# Substitutions in a minibinder against bacterial dihydrofolate reductase

Target, bacterial dihydrofolate reductase: MTVSIIVAVAKNGIIGKENDLPWRLSEDLKHFKRTTLGKPVIMGRKTYESVGKPLPGRRNIVVSRNPSYEVEGCEVAHSIEEAIDWTMDADEVMILGGGRLYSDALPLTDRIYLTQVGAEVEGDTRFPDLDMGEWQEVDRWTHPADEKNDFPCTFLILERK

Starting binder: PLFLYYAAEAENPEDVLDALIYAFPRLRFADPDEDSPESERRFEEIARQRREALAEFERRSSQ

In silico complex, binder last:
């Protein structure tokens, strides 16, 4: 089974800005949906609660350190390790974040679907630094900026060496 | 909010949930200033606003 992260990151490491995304990238949203659909997805409690409904067409697992936390329509695990263990019969499990969950999951991660946004943007939220000595690029493609995409994007698939 | 832009362009109402999840993980959890009481209150306000916007969007789409 492959443990995967999916994330979009600006050139300066920014993944978010207060109250919203720092960019409009319709192609990256399509990529997010296509890559995660039909797979188990793992997300943090705050990520789930910001929506309040499970993603359709995917097994939703919410991670919370509160042993009493329960959510109708989702499975609740109390660690990233427990959540991953529940999905061992799947071919791939997708980690959606947020940022603390990314940091916790990164040592356990086999693959990263990394979107590099072709800009430096101001923001308050960063993705953890990757040791590129540990990661091998296995796929790459691009999408130009256009009316629905504020910046050009490079889509990378990285696998742990 | 930017997710409302994605919601307005969605071909399928369920795609709004993807936009909400897509938008949120990148905004909140790489803040190094921890789970302070102030951080939790700020999160609760943002989450409430997003859920209210989703409910309004769903109401308009069903009419």
């Amino acid at each position: 089974m492959t443990v995967s992260i999916i994330v979009a990151v600006a050139k300066n490491g920014i993944i978010g800005k207060e109250n919203d995304l720092p960019w409009r990238l319709s192609e990256d949203l399509k990529h997010f949906k296509r890559t995660t659909l039909g797979k188990p997805v793992i997300m943090g409690r705050k990520t789930y609660e910001s929506v309040g409904k499970p993603l359709p067409g995917r097994r939703n697992i919410v991670v919370s350190r509160n042993p009493s936390y329960e959510v109708e329509g989702c499975e609740v695990a109390h660690s990233i390790e427990e959540a991953i263990d529940w999905t061992m019969d799947a071919d791939e499990v997708m980690i959606l974040g947020g940022g603390r969950l990314y940091s916790d999951a990164l040592p356990l991660t086999d693959r990263i679907y990394l979107t590099q946004v072709g800009a430096e943007v101001e923001g308050d939220t960063r993705f953890p630094d990757l040791d590129m000595g540990e990661w091998q690029e296995v796929d790459r493609w691009t999408h130009p900026a256009d009316e629905k995409n504020d910046f050009p994007c490079t889509f990378l698939i990285l696998e742990r060496k | 909010p930017l997710f409302l832009y994605y919601a307005a362009e969605a071909e399928n109402p369920e795609d709004v949930l993807d936009a909400l999840i897509y938008a949120f993980p990148r905004l909140r959890f790489a803040d190094p200033d921890e789970d302070s009481p102030e951080s939790e209150r700020r999160f609760e306000e943002i989450a409430r606003q997003r859920r209210e916007a989703l409910a309004e969007f769903e109401r308009r789409s069903s009419q």

All structures and binding effects described here were computed rather than measured.

## Step 1: Y6F+P25L+F29Q+F43Y

Y6F+P25L+F29Q+F43Y was predicted to be damaging relative to the starting design, which remained the parent (the best design so far). Y6F removed the hydroxyl that could hydrogen-bond to the backbone of target L25. In the parent, binder P25 lay against target T47, L96 and G97, binder F29 against target G99, and binder F43 against target K46 and E49. The variant could not be placed reliably, leaving the cause unresolved.

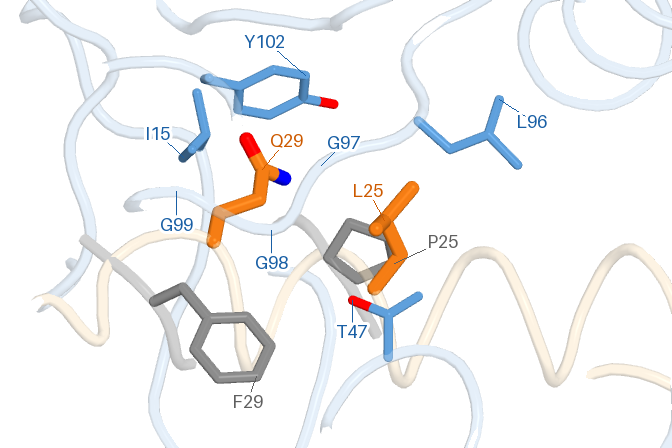
F29Q and P25L overlaid on the parent's pose near target T47, L96 and G99, with old side chains gray, new ones orange and target residues blue. Only one of the repeated predictions is pictured each time, with dashes for its possible hydrogen bonds; the discussion ignores those that don't recur across predictions.

## Step 2: F3L+L20Q+F24Y

Computed binding went down with F3L+L20Q+F24Y. Binder F3 had only grazed target D20, whereas binder L20 rested on target V51 and binder F24 on target K46, T47 and S50. Added polarity may have suited these packed positions poorly, but there was no dependable model of the new complex.

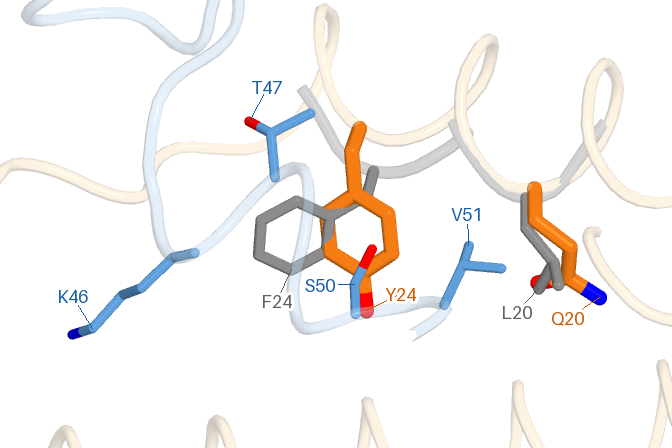
F24Y and L20Q beside target K46, T47, S50 and V51.

## Step 3: D18V+A30G+P32E+A47S

D18V+A30G+P32E+A47S was predicted to be advantageous and became the parent. In binder helix 2, V18 gave up the aspartate's salt bridge to target R58, kept its contacts with target F32 and K33, and reached target L55. A nonpolar side chain plausibly suited that largely hydrophobic patch. Binder S47 also settled against target S50, while binder loop residues G30 and E32 made no lasting contact. No single substitution could be credited.

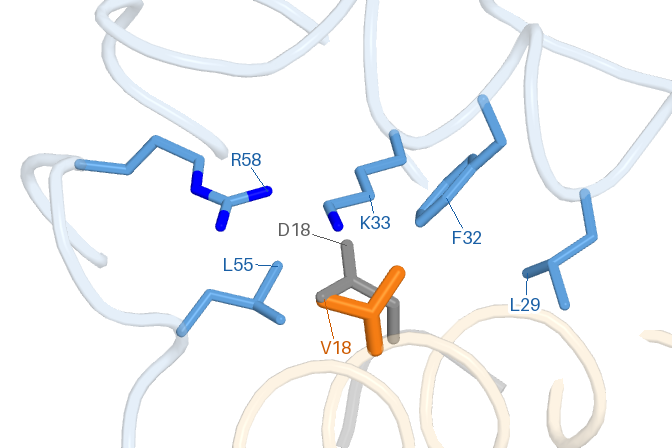
D18V among target F32, K33, L55 and R58.

## Step 4: D15Y+R28V+F43L+E58Q

With D15Y+R28V+F43L+E58Q, computed binding went down sharply. Binder D15 and E58 lost the charges that had paired with target K53 in the case of E58, and K33 in the case of D15. Smaller side chains replaced binder R28, next to target D124, and binder F43, next to target K46 and E49. Lost salt bridges and packing may both have mattered, though the variant's placement was uncertain.

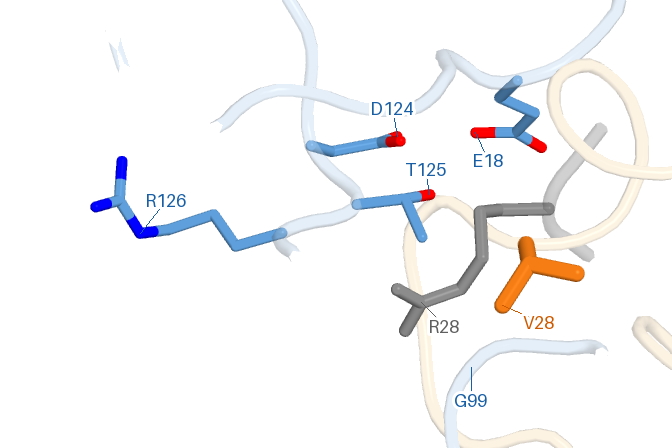
R28V overlaid on the parent's pose near target E18, D124 and T125.

## Step 5: L2I+I21V+F29Q

L2I+I21V+F29Q was predicted to be damaging. Binder I2 kept the backbone hydrogen bond to target D20 but traded contact with target W23 for R24. Binder V21 still met target V51 and L55, although nearby binder L17 lost both, perhaps reflecting looser hydrophobic packing. Binder Q29 only brushed target K46, replacing a phenylalanine that had no stable partner in this parent.

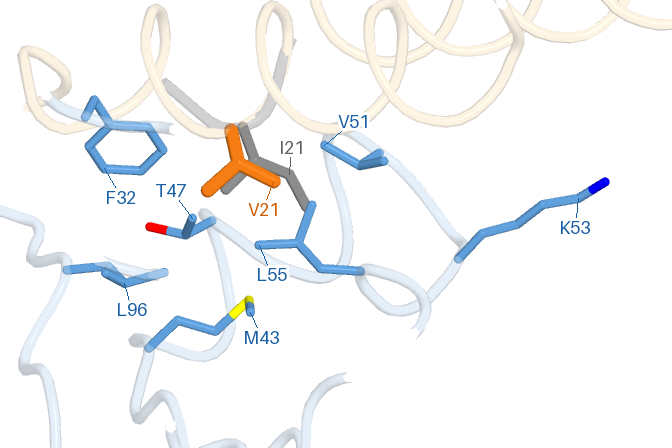
I21V among target F32, T47, V51 and L55.

## Step 6: A19V+A23Q+E58K

A19V+A23Q+E58K sent computed binding far down, and no reliable bound arrangement emerged. Binder A19 and A23 had sat against target L29 and L21, respectively, where larger side chains may not have fitted. E58K also put a positive charge opposite target K53, turning a salt bridge into a likely repulsion.

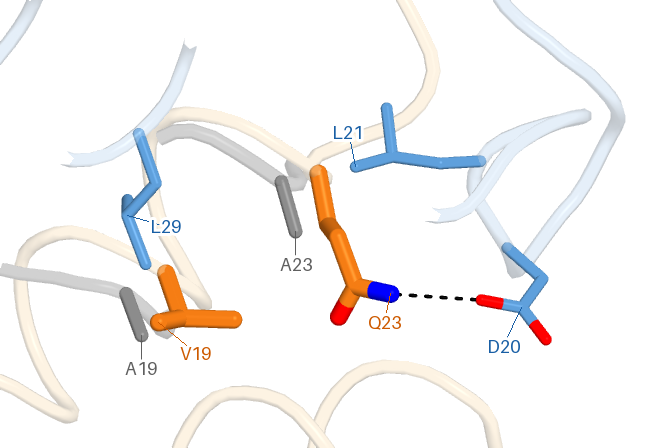
A23Q and A19V near target D20, L21 and L29.

## Step 7: Y6M+D15E+E58W

The prediction for Y6M+D15E+E58W was strongly damaging. Binder Y6 had nestled among target L21, R24, L25 and L29 and hydrogen-bonded to the target L25 backbone; methionine offered neither ring nor hydroxyl. D15E preserved the charge facing target K33, but E58W removed the one facing target K53. These remained possible causes only, as the new contacts could not be established.

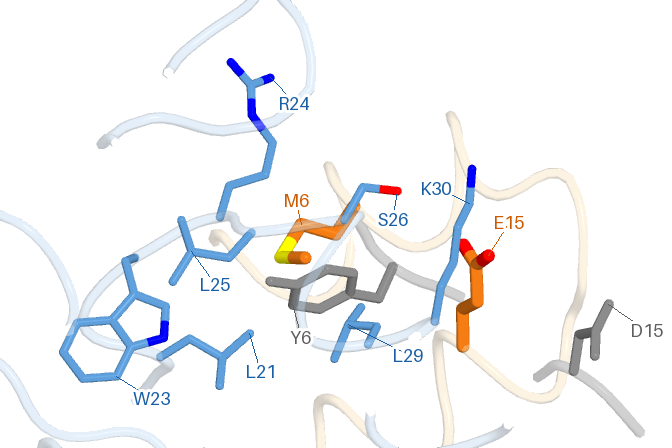
Y6M and D15E with target R24, L25, L29 and K30.

## Step 8: D15Y+Y22W+F43N

Computed binding went down steeply for D15Y+Y22W+F43N, which had no trustworthy pose. Binder Y22 had lain against target L29 and F32 while hydrogen-bonding to target D28, a geometry that bulkier tryptophan might not reproduce. The other substitutions took away the acid paired with target K33 and the ring covering target K46 and E49.

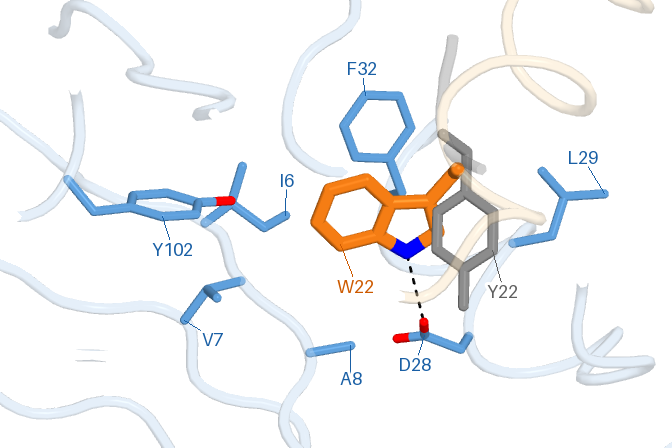
Y22W near target A8, D28, L29 and F32.

## Step 9: L17Y+Y22N+R51E

L17Y+Y22N+R51E was predicted to be severely damaging, and its binding mode was unclear. Asparagine was probably too short to replace binder Y22 at target D28 and F32, while tyrosine may have crowded binder L17's site on target V51, K53 and L55. Unlike binder R51, glutamate could not donate a side-chain hydrogen bond to the target E49 backbone.

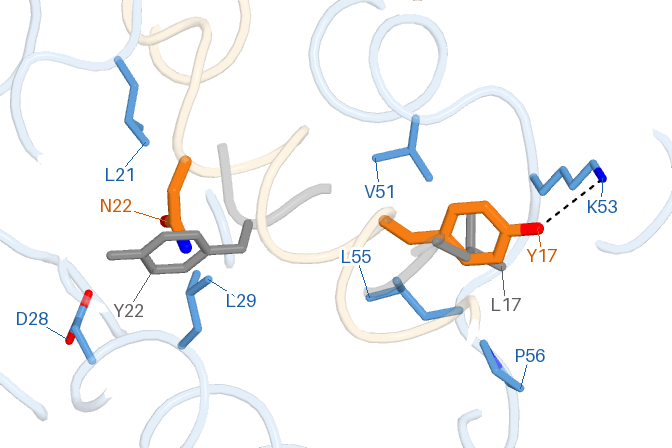
Y22N and L17Y with target D28, L29, V51 and L55.

## Step 10: A23M+P25E+L27K+E34R

A large drop in computed binding followed A23M+P25E+L27K+E34R. Binder P25 had loosely bordered target I15, L96 and G97, an environment where burying a charge could be costly. Binder A23 and L27 had touched target L21 and D20, respectively, and binder E34 had no regular partner. Without a credible pose, the effects could not be traced.

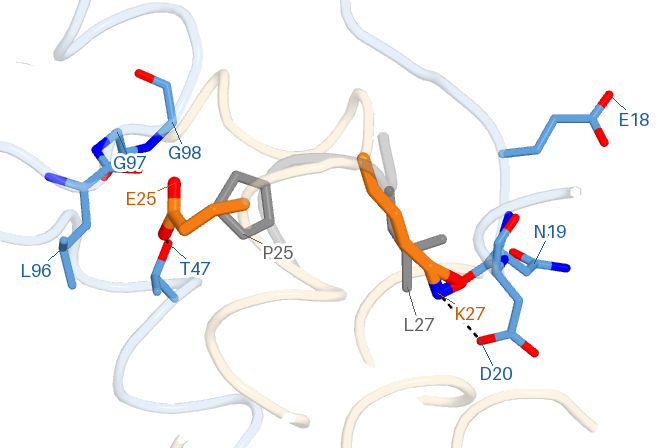
P25E and L27K near target D20, T47, L96 and G97.

## Step 11: L2F+E14I+E40Y

L2F+E14I+E40Y lowered computed binding. Binder F2 kept the leucine's contacts and added target P22 and R24, and binder I14 stayed on target P56. Binder Y40 lost the glutamate's faint contact with target R45 and K46, and the salt bridge from binder R42 to target E18 disappeared. These mixed changes did not clearly explain the decline.

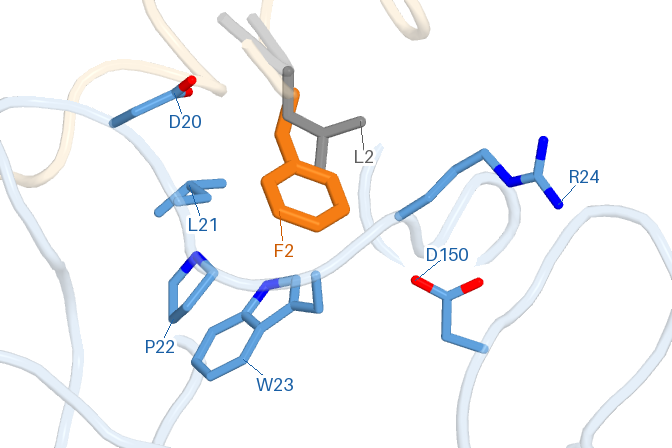
L2F beside target L21, P22, W23 and R24.

## Step 12: L17W+P25L+D35E

L17W+P25L+D35E was predicted to be highly damaging. Tryptophan may have been too large for binder L17's place on target V51, K53 and L55. P25L enlarged a residue loosely seated near target L96, and D35E lengthened the acid paired with target K46. The modelled complex was too uncertain to distinguish among them.

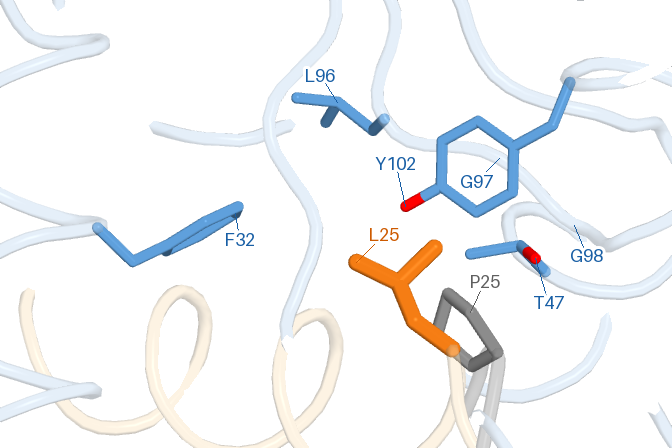
P25L near target F32, T47, L96 and G97.

## Step 13: L2I+P25L+R50A

Computed binding went up with L2I+P25L+R50A, and all three were carried forward. Where proline had made only glancing contact, binder L25 fitted against target F32, T47, L96 and G97, plausibly filling hydrophobic space. Binder I2 shifted to target P22 and R24, losing the backbone bond to target D20, and R50A gave up a hydrogen bond to target S50. Both P25L and L2I had appeared in unfavorable combinations, so any benefit seemed to depend on context.

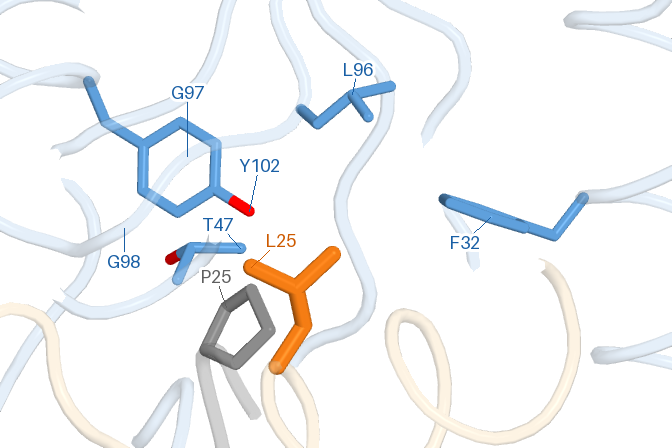
P25L with target F32, T47, L96 and Y102.

## Step 14: R28M+F29Q+E56A

R28M+F29Q+E56A was predicted to be advantageous and gave the next parent. Binder F29 had lacked a stable contact, but Q29 lay against target I15 and hydrogen-bonded to target Y102 and the backbones of target A8, I15 and G99, the last through its own backbone. An amide suits such a site because it both donates and accepts hydrogen bonds. R28M removed a salt bridge to target E18, and binder position 56 stayed off the interface. F29Q had not shown this network in steps 1 or 5, so the surrounding sequence probably mattered.

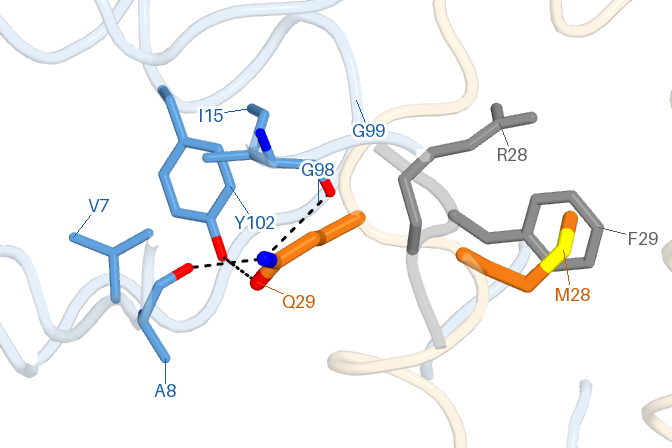
F29Q and R28M near target A8, I15, G99 and Y102, with the old binder overlaid on the new pose.

## Step 15: P1S+Y5E+S61M

P1S+Y5E+S61M raised computed binding and was kept. Binder E5 barely reached target R24 and lost the tyrosine's hydrogen bond to target S26, but binder E9 gained a salt bridge to that arginine, and binder I21 met target L55. A more acidic helix 1 may have complemented the arginine. Binder positions 1 and 61 had no persistent target contact before or after.

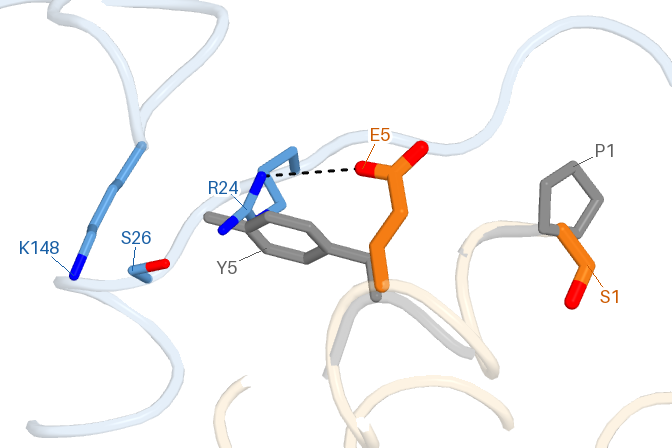
Y5E and P1S with target R24, S26 and K148.

## Step 16: Q29G+G30A+S47A

Q29G+G30A+S47A was predicted to be tolerated, leaving computed binding about level, and the parent was retained. Binder G29 kept only the backbone bond to target G99, while binder A30 leaned on target I15 and T125 and binder A47 stayed on target S50. Either the glutamine side chain contributed little or new contacts, including a salt bridge from binder E14 to target R58, compensated.

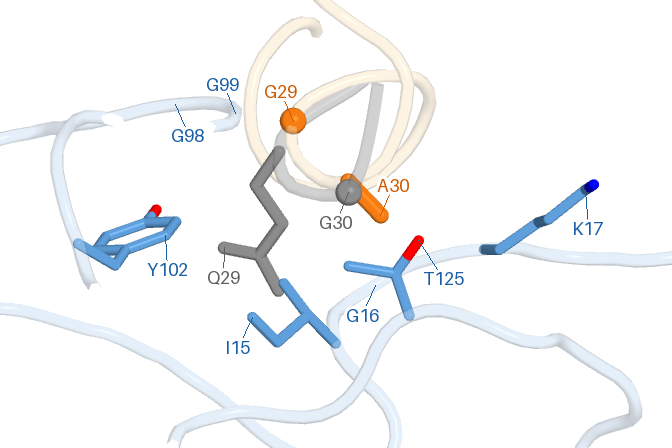
Q29G and G30A near target I15, G99, Y102 and T125.

## Step 17: A19S+Q29Y+F43G

For A19S+Q29Y+F43G, computed binding went down. Binder Y29 contacted target V7, I15 and Y102 and kept the backbone bond to target G99, but lacked the glutamine's other hydrogen bonds. F43G abolished packing against target K46, E49 and S50, and glycine may also have destabilized helix 3. A new hydrogen bond from binder S19 to target K33 apparently did not compensate.

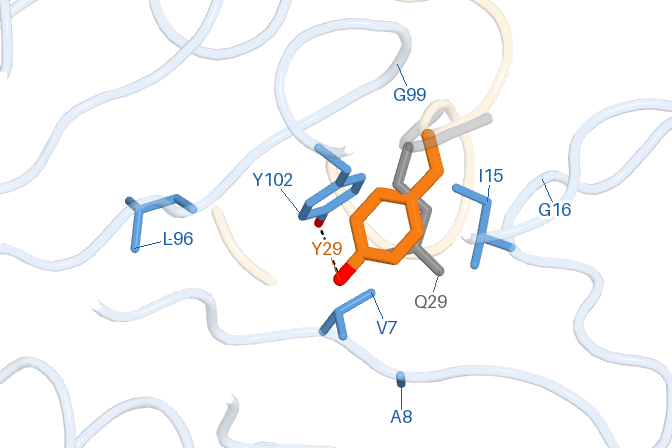
Q29Y among target V7, I15, G99 and Y102.

## Step 18: Y6F+D33Q+F43M+L54I

Y6F+D33Q+F43M+L54I was predicted to be strongly damaging. Lacking a hydroxyl, binder F6 lost the hydrogen bonds to the target W23 and L25 backbones and retained only target L29. Binder I54 drew back from target K53, whereas binder M43 kept the phenylalanine's partners and binder Q33 reached target R100. The missing hydroxyl was a plausible cause, though it was not tested alone.

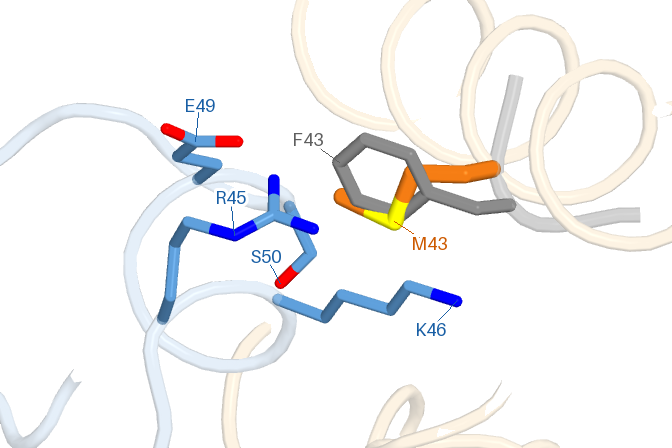
F43M beside target R45, K46, E49 and S50.

## Step 19: V18I+Y22I+Q29W

Computed binding went down with V18I+Y22I+Q29W. Binder I18 no longer reached target L55, and binder I22 stayed on target L29 and F32 but could not hydrogen-bond to target D28. Binder W29 touched target I15 and T125 without any of the glutamine's hydrogen bonds. Nonpolar bulk seemed a poor replacement for these polar interactions.

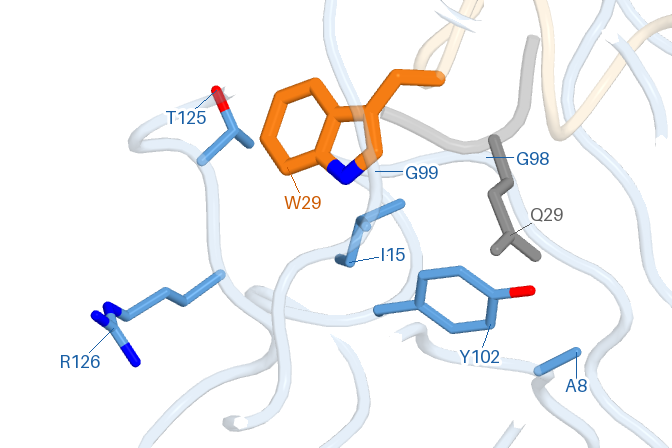
Q29W near target I15, G99, Y102 and T125.

## The resulting design and the target's preferences

The best design came from step 15 and was predicted to bind far better than the start. It combined the substitutions of steps 3, 13, 14 and 15.

Final binder: SIFLEYAAEAENPEDVLVALIYAFLRLMQGDEDEDSPESERRFEEISRQAREALAAFERRMSQ

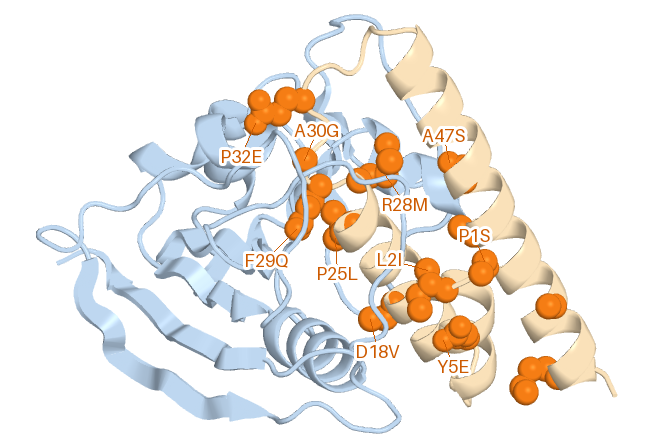
The final complex, with the target pale blue, the binder pale orange and side chains that differ from the start as orange spheres.

The predictions favored a hydrophobic face on binder helix 2, with medium-sized aliphatic residues L17, V18, I21 and L25 covering the region around target F32, V51, L55 and L96. They also favored tyrosines that both packed and hydrogen-bonded: binder Y6 at the target W23 and L25 backbones, and binder Y22 at target D28. Binder F24 and F43 supplied aromatic packing around target K46 and S50. At binder position 29, glutamine suited the polar groups of target A8 and Y102, although glycine was tolerated alongside G30A+S47A. Complementary charges completed the interface, with binder E9, D15, R26 and E58 paired with target R24, K33, D28 and K53, respectively.

The predictions disfavored combinations that replaced binder Y6, Y22 or F43, removed the acids at binder positions 15 or 58, enlarged binder L17 or A23, put a charge at binder position 25, or exchanged binder Q29 for an aromatic residue. Because every step changed several residues, these preferences remained inferences from combinations.